Substitutions in a minibinder against a bacterial Activator of Hsp90 ATPase 1 family protein

A phenylalanine on one of the target's helices, met by a cluster of aromatic binder side chains, marks this site on a bacterial Activator of Hsp90 ATPase 1 family protein. Around it lie hydrophobic helix surfaces, short strands and charged loops.

Target sequence: MTAVPESRTISVAIARDWREVYSFMEHPLSFAQWASGLGKPLRGAGEEWTFENTDGHPVTVYFTPRNPYGVLDHRVITARGDEIYVPMRVIPNGSGAEVLLTLLRTASMSDAQFAADAQWLERDLAELKRFLEQR

Starting minibinder, 90 residues: SERERREKIRELKERAREIFEELLRERGIEPSPKADFEEFFKNGGFKFLKEKGLSFDFYYEFYQAVRELAEEMGLSDKDVYAVYAVLLNQ

In silico complex, binder last:
């Protein structure tokens, strides 16, 4: 290994208690509601859940168990069997929360694909913020 | 026993519907019993809340109440997720 691949951390501040934000986001069914690429849930047990993406193909996600540290790391197994690691966390920020997600560029991603994924995640996190801040 | 667990899961599902409907009534919304509860799960929550003018507080209160009830009944998070998976396929 000669170089560390490109990465980009995307974050959003949410004006709501971080424990409430985490309790929403750690729930597998809640996760699919804001993560626009996952589609509808098909089945699940424990930390392993299968979703039907917009193309009608199954995608399996392995979630991190509920924990006191705000960790939301998960692994996505695409229909082709490719594994994508998504490091993610909720942390306290004053009386509110900060949600962080790091996009890790894989060797197969073009510049355009990496930039497009980042834009989709920014959009998803902005929508999540609007929902969670709704009184 | 496994039979006891299945009976508790069935009870949790019915109690979850009751909780959902009560939370709607608290906010001045008369529930359409089967349609609203099923629609909530089928439409991914966010869309249902937006269409009904409901906030995240409704969503949070519902899931927290169901989780607390499951705990009182001796059911695990896995059992709660099984109830939700059944509701998604209705």

All structures and binding outcomes here are computational estimates, and none has been measured. Each step makes substitutions in the parent, the best binder so far, and is compared with it.

Step 1 makes Phe56Tyr, Tyr81Leu and Leu88Trp. Phe56, on binder helix 4, rests against target Arg16, Phe24, Phe131 and Leu132. On helix 5, Tyr81 touches target His27, Pro28 and Trp49, and Leu88 touches target Leu29 and Pro41. The predicted outcome for binding is a large decline. No reliable pose emerges, though a hydroxyl at 56 or a bulky indole at 88 may fit poorly.

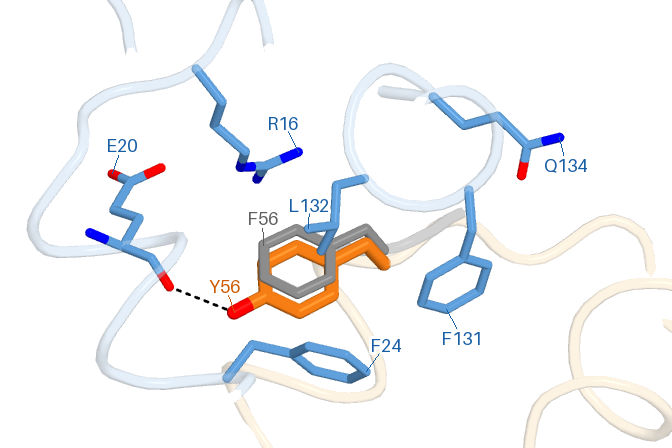
Phe56Tyr near target Phe24, Phe131 and Leu132, with the old side chain gray, the new one orange and target residues blue. Each close-up shows one of several predicted models, with close polar atoms joined by dashes; some don't hold up in repeat predictions, and the text doesn't count them.

Step 2 changes the binder by Phe46His, Leu54Arg and Phe56Tyr. Phe46, on helix 3, contacts target Phe24, Gln33, Trp34 and Phe131, sharing both phenylalanines with binder Phe56, while loop residue Leu54 grazes target Gln134. What follows is a predicted impairment. The binder cannot be placed with confidence; added polarity against an aromatic patch is one possible cause.

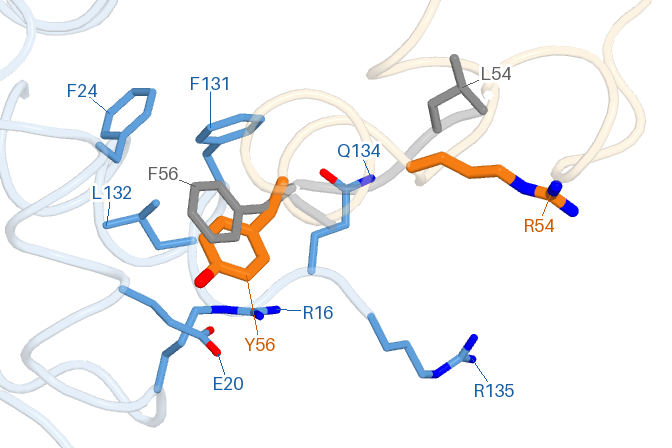
Phe56Tyr and Leu54Arg, laid onto the parent's pose, near target Phe131 and Gln134.

Step 3 combines Asn43Ser, Phe46Met and Asn89Gln. Phe46 covers the aromatic patch, Asn43 has no lasting contact, and Asn89 brushes target Leu42. Applied to the parent, the set favors predicted binding and is carried forward. Met46 keeps target Gln33 and Phe131, and Gln89 hydrogen-bonds to the backbone of target Leu42. That bond or methionine's flexibility may contribute, but neither is tested alone.

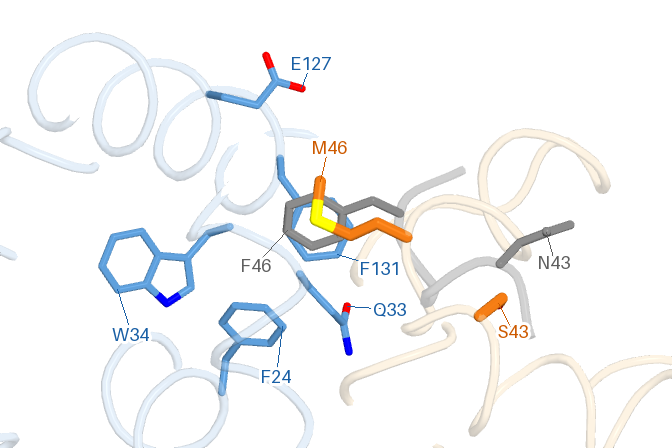
Phe46Met and Asn43Ser with target Gln33, Trp34 and Phe131.

Step 4 makes only Tyr59Trp, on helix 4, where the tyrosine touches target Phe24 and hydrogen-bonds to target Ser30 and Gln33. The prediction flags an affinity gain, and Trp59 is kept. The indole gives up those bonds and lies against target Ser23, Phe24 and His27, suggesting that broader packing more than repays them.

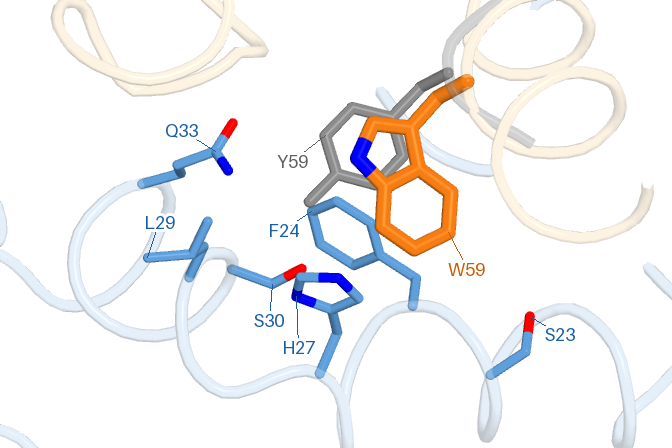
Tyr59Trp with target Ser23, Phe24 and His27.

Step 5 introduces Gly44His, Phe56Leu and Trp59Gln, replacing both rings beside target Phe24 and a loop glycine whose backbone bonds to target Gln33. The change seems to do little to modelled binding, so the parent stays. His44 touches target Lys40, Leu56 retains target Phe24, Phe131 and Leu132, and Gln59 bonds to target Ser30 and Gln33. The new contacts may offset the lost aromatic surface.

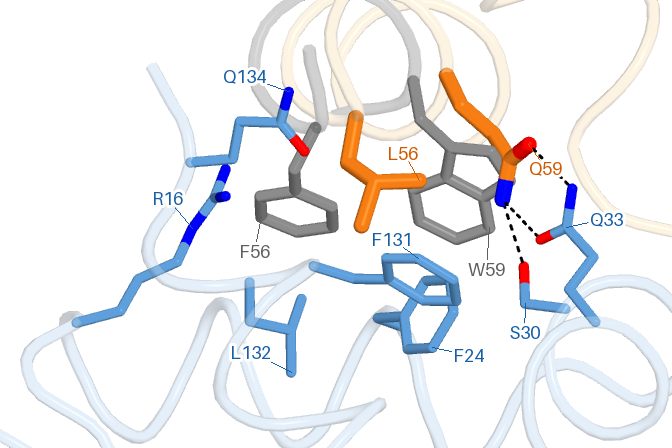
Phe56Leu and Trp59Gln with target Phe24, Ser30 and Gln33.

Step 6 replaces the same glycine and rings through Gly44His, Phe56Val and Trp59Lys. The computed outcome is a steep decline, with no dependable pose. Since step 5 shares His44, suspicion falls on valine's short reach, lysine's charge beside target Phe24, or both.

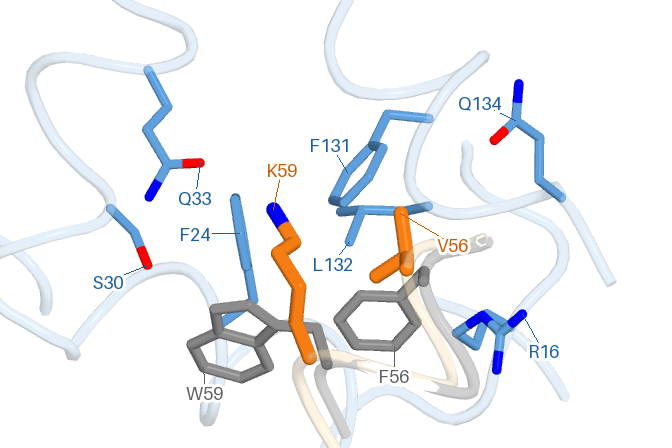
Phe56Val and Trp59Lys, laid onto the parent's pose, near target Phe24 and Phe131.

Step 7 alters the binder by Phe56Met, Trp59Tyr and Tyr81Trp. The old rings at 56 and 59 adjoin target Phe24, while Tyr81 now bonds to target Glu26 and touches target Pro28, Gly46 and Trp49. Marked impairment is predicted. Met56 loses target Arg16 and Glu20, Tyr59 loses target Ser23 and His27, and Trp81 loses target Glu26 and Trp49. Reversing step 4 probably explains part of the cost.

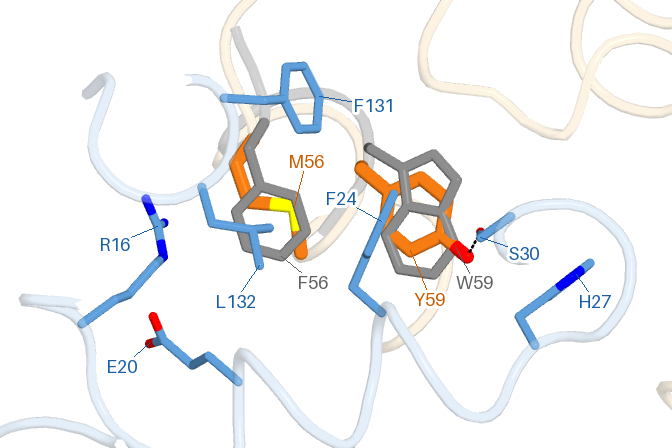
Phe56Met and Trp59Tyr with target Phe24, Ser30 and Phe131.

Step 8 makes Asp57Leu, Arg67Asp and Tyr81Ile. On helix 4, Asp57 forms a salt bridge with target Arg16 and Arg67 sits against the like-charged target Arg66; Tyr81 bonds to target Glu26. Together the substitutions disfavor predicted binding. Asp67 pairs with target Arg66, but this apparently cannot make up for losing the other bridge and the tyrosine's bond.

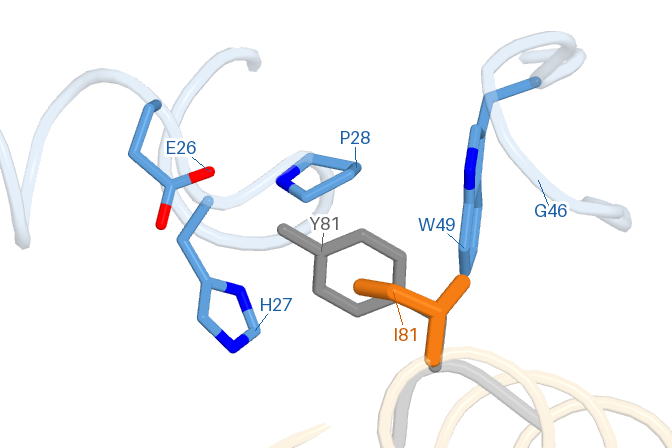
Tyr81Ile with target Glu26, Pro28 and Trp49.

Step 9 brings Lys42Gln, Met46Tyr and Tyr81His. Lys42 skims target Lys40, Met46 touches target Phe24, Gln33 and Phe131, and Tyr81 still bonds to target Glu26. The calculation flags an affinity loss. Tyr46 bonds to target Glu127 and His81 to the backbone of target Gly46, but they give up target Phe24 and Glu26 respectively, possibly a poor exchange.

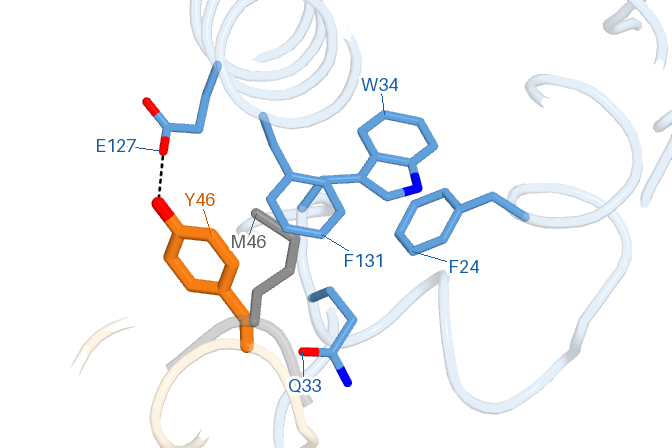
Met46Tyr with target Phe24, Glu127 and Phe131.

Step 10 combines Phe48Trp, Asp77His and Tyr81Leu. Phe48 has no stable target partner, Asp77 on helix 5 just reaches target Arg66, and Tyr81 lies over target Pro28. The change seems to help predicted binding and is retained. His77 packs against and hydrogen-bonds to target Arg66, Leu81 keeps the tyrosine's packing without its bond, and Trp48 stays off the interface. His77 is a plausible contributor, though not isolated.

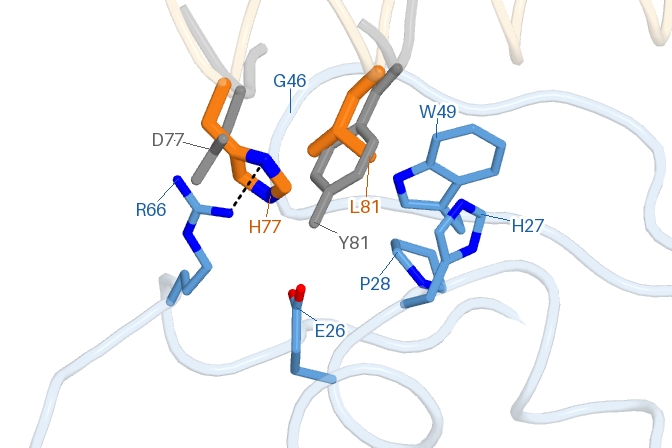
Tyr81Leu and Asp77His with target Pro28, Trp49 and Arg66.

Step 11 makes His77Tyr alone, replacing the imidazole bonded to target Arg66. The expected outcome for binding is a decline. Tyr77 touches target Glu26 and Arg66 but bonds to neither, implying that a ring here also needs well-placed polar atoms.

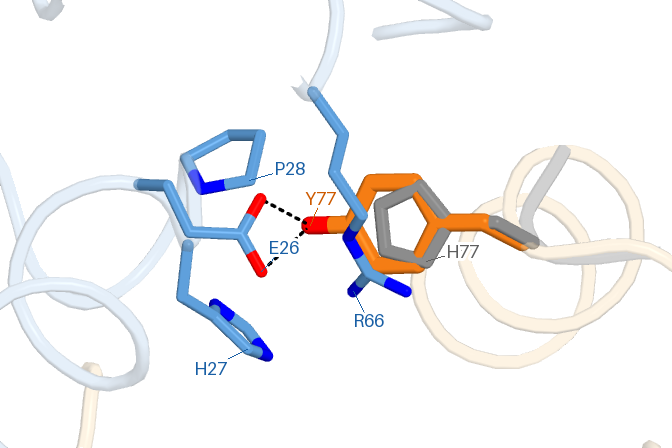
His77Tyr with target Glu26 and Arg66.

Step 12 changes the binder by Lys34Asp, Phe41Leu and Gln89Asn. Of the old residues only Phe41, on helix 2, now holds a steady contact, with target Leu29. A large predicted enhancement follows, and this variant becomes the parent. The new side chains touch the target lightly at most, so their contacts do not explain it. However, backbone hydrogen bonds appear from binder Ser43 and Lys47 to target Gln33, and from binder Gly44 to target Ser30, so this segment may settle more closely.

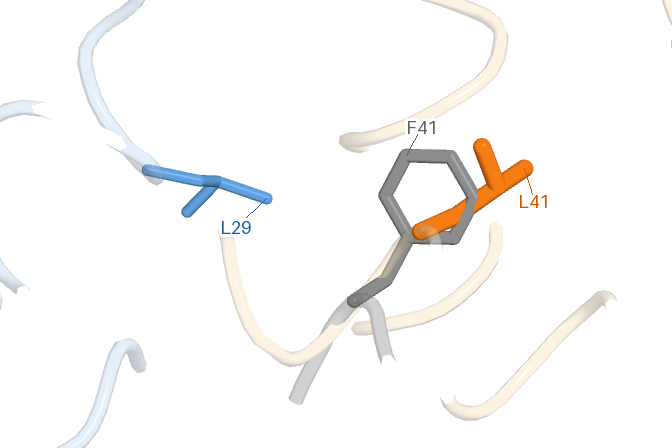
Phe41Leu with target Leu29.

Step 13 introduces Leu41Arg, Arg67Pro and Leu88His. Leu41 grazes target Leu29, Arg67 adjoins target Arg66, and Leu88 covers target Pro41, Leu42, Arg43 and Trp49 on the strands. Applied to the parent, the set strongly disfavors modelled binding. His88 touches only target Leu29, and the other two lose contact. Lost strand packing and a proline straining helix 4 are likely causes.

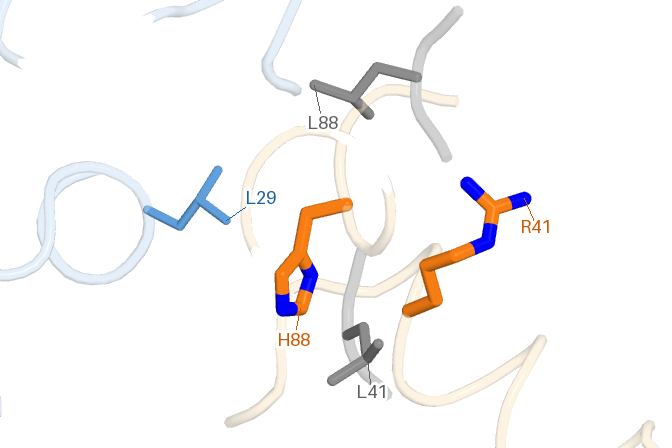
Leu88His and Leu41Arg near target Leu29, with the parent laid onto the new pose.

Step 14 makes Trp59Phe, His77Glu and Leu81Asp. Trp59 touches target Ser23 and Phe24, His77 now bonds to target Glu26 and Arg66, and Leu81 rests on target His27 and Pro28. The prediction flags a large affinity loss. Phe59 keeps only target Phe24, Glu77 loses the bonds, and Asp81 trades its packing for a salt bridge with target Arg66. Charge pairing seems a poor substitute for close fit.

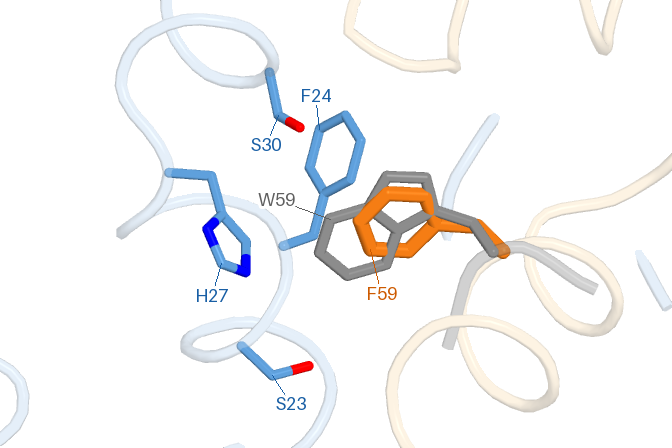
Trp59Phe with target Ser23 and Phe24.

Step 15 shrinks side chains through Leu49Ala, Tyr84Thr and Leu88Ala. Leu49 touches target Phe131, Tyr84 target His27 and Leu29, and Leu88 the strands. The change seems to hurt predicted binding badly. Ala49 keeps its partner and Thr84 hydrogen-bonds to target His27, but Ala88 falls out of contact. Reduced hydrophobic burial is the probable cost.

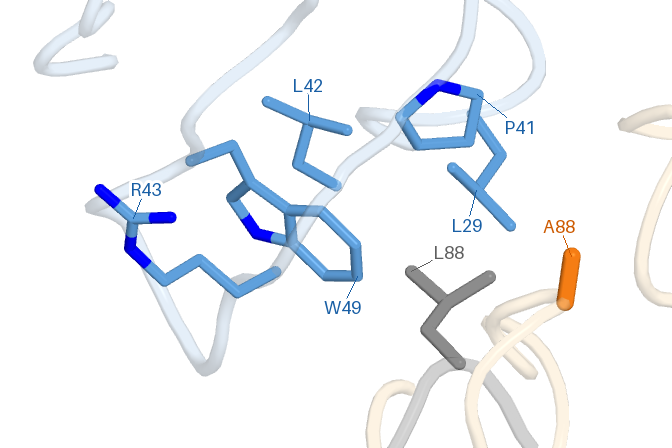
Leu88Ala with target Pro41, Leu42, Arg43 and Trp49.

Step 16 makes Glu22Arg on helix 1, where the glutamate has no persistent target contact. The computed outcome is essentially no change, and the parent stays. Arg22 also finds no partner, which presumably makes the charge reversal unimportant.

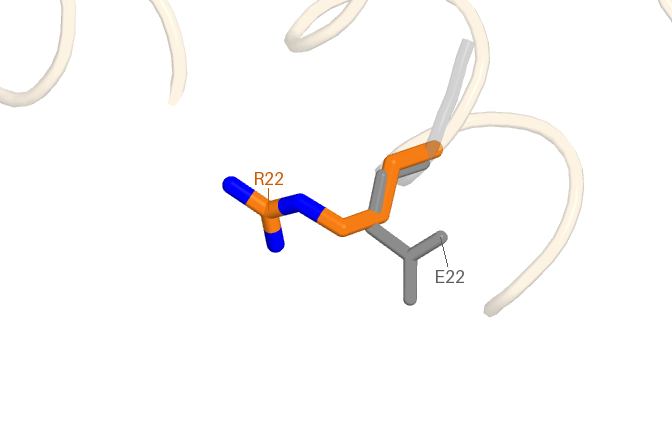
Glu22Arg, with no target residue near enough to draw.

Step 17 alters the binder by Gly44Ile, Arg67Ala and Ala85Pro. Binder Gly44 bonds through its backbone to target Ser30, Arg67 adjoins target Arg66, and Ala85 brushes target Gly44 and Trp49. Severe impairment is predicted. Ile44 touches target His27 and Leu29 but loses the bond, and Ala67 and Pro85 make no lasting contact. The loop may be displaced, and proline may distort helix 5.

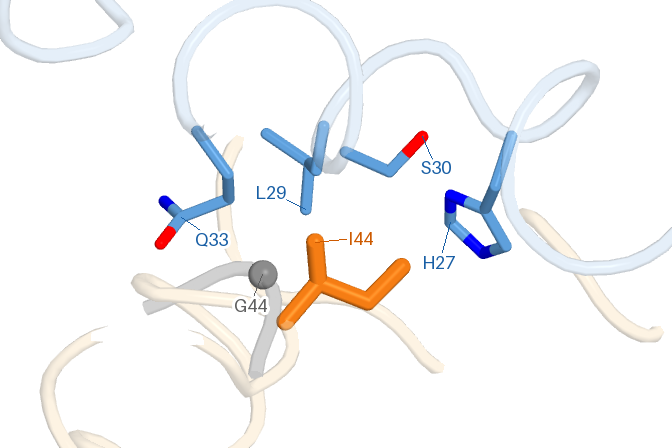
Gly44Ile with target His27, Leu29 and Ser30.

Step 18 combines Lys47Asn, Arg67Lys and His77Lys. The Lys47 backbone bonds to target Gln33, while Arg67 and His77 both meet target Arg66. The set strongly disfavors predicted binding. Asn47 keeps its bond and adds a side-chain one, but neither new lysine holds the target, and binder Lys78 loses its salt bridge with target Glu47. Losing the histidine's bonds and repulsion from target Arg66 may both matter.

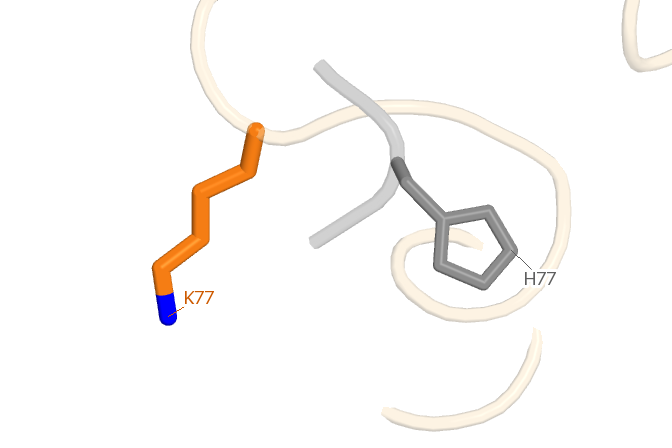
His77Lys, with the parent laid onto the new pose and no target residue near enough to draw.

The best design is that of step 12, which has a confidently modelled interface and is predicted to bind far better than the start. It carries Lys34Asp, Phe41Leu, Asn43Ser, Phe46Met, Phe48Trp, Tyr59Trp, Asp77His and Tyr81Leu, with position 89 back to asparagine.

Final sequence: SERERREKIRELKERAREIFEELLRERGIEPSPDADFEEFLKSGGMKWLKEKGLSFDFWYEFYQAVRELAEEMGLSHKDVLAVYAVLLNQ

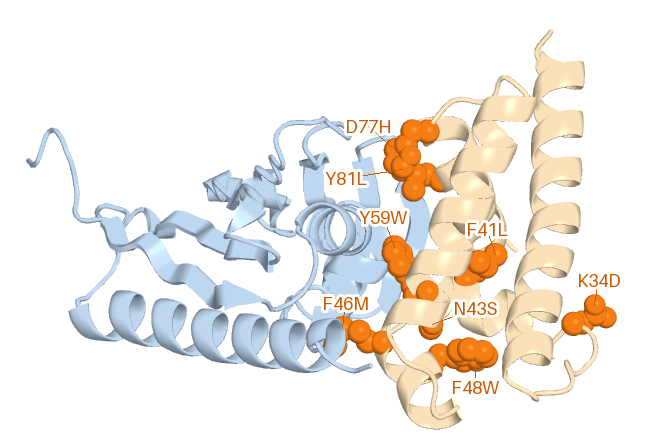
The final complex, with the target pale blue, the binder pale orange and side chains that differ from the start as orange spheres.

The predictions favor a binder that covers target Phe24 and Phe131 with sizeable hydrophobic side chains: methionine at 46, phenylalanine at 56 and tryptophan at 59. Only the tryptophan's benefit is isolated, and a variant with Leu56 and Gln59 fares comparably. They also favor histidine at 77 to bond with target Glu26 and Arg66, leucine at 81 against target Pro28, and leucine at 88 against the strands. The best model keeps binder Asp57 paired with target Arg16, and the backbone around binder Gly44 bonded to target Ser30 and Gln33.

Mostly on the evidence of combined substitutions, the predictions disfavor tyrosine at 56, charged residues at 59, 77 or 81, a much smaller, bulkier or polar residue at 88, and proline within helices 4 and 5.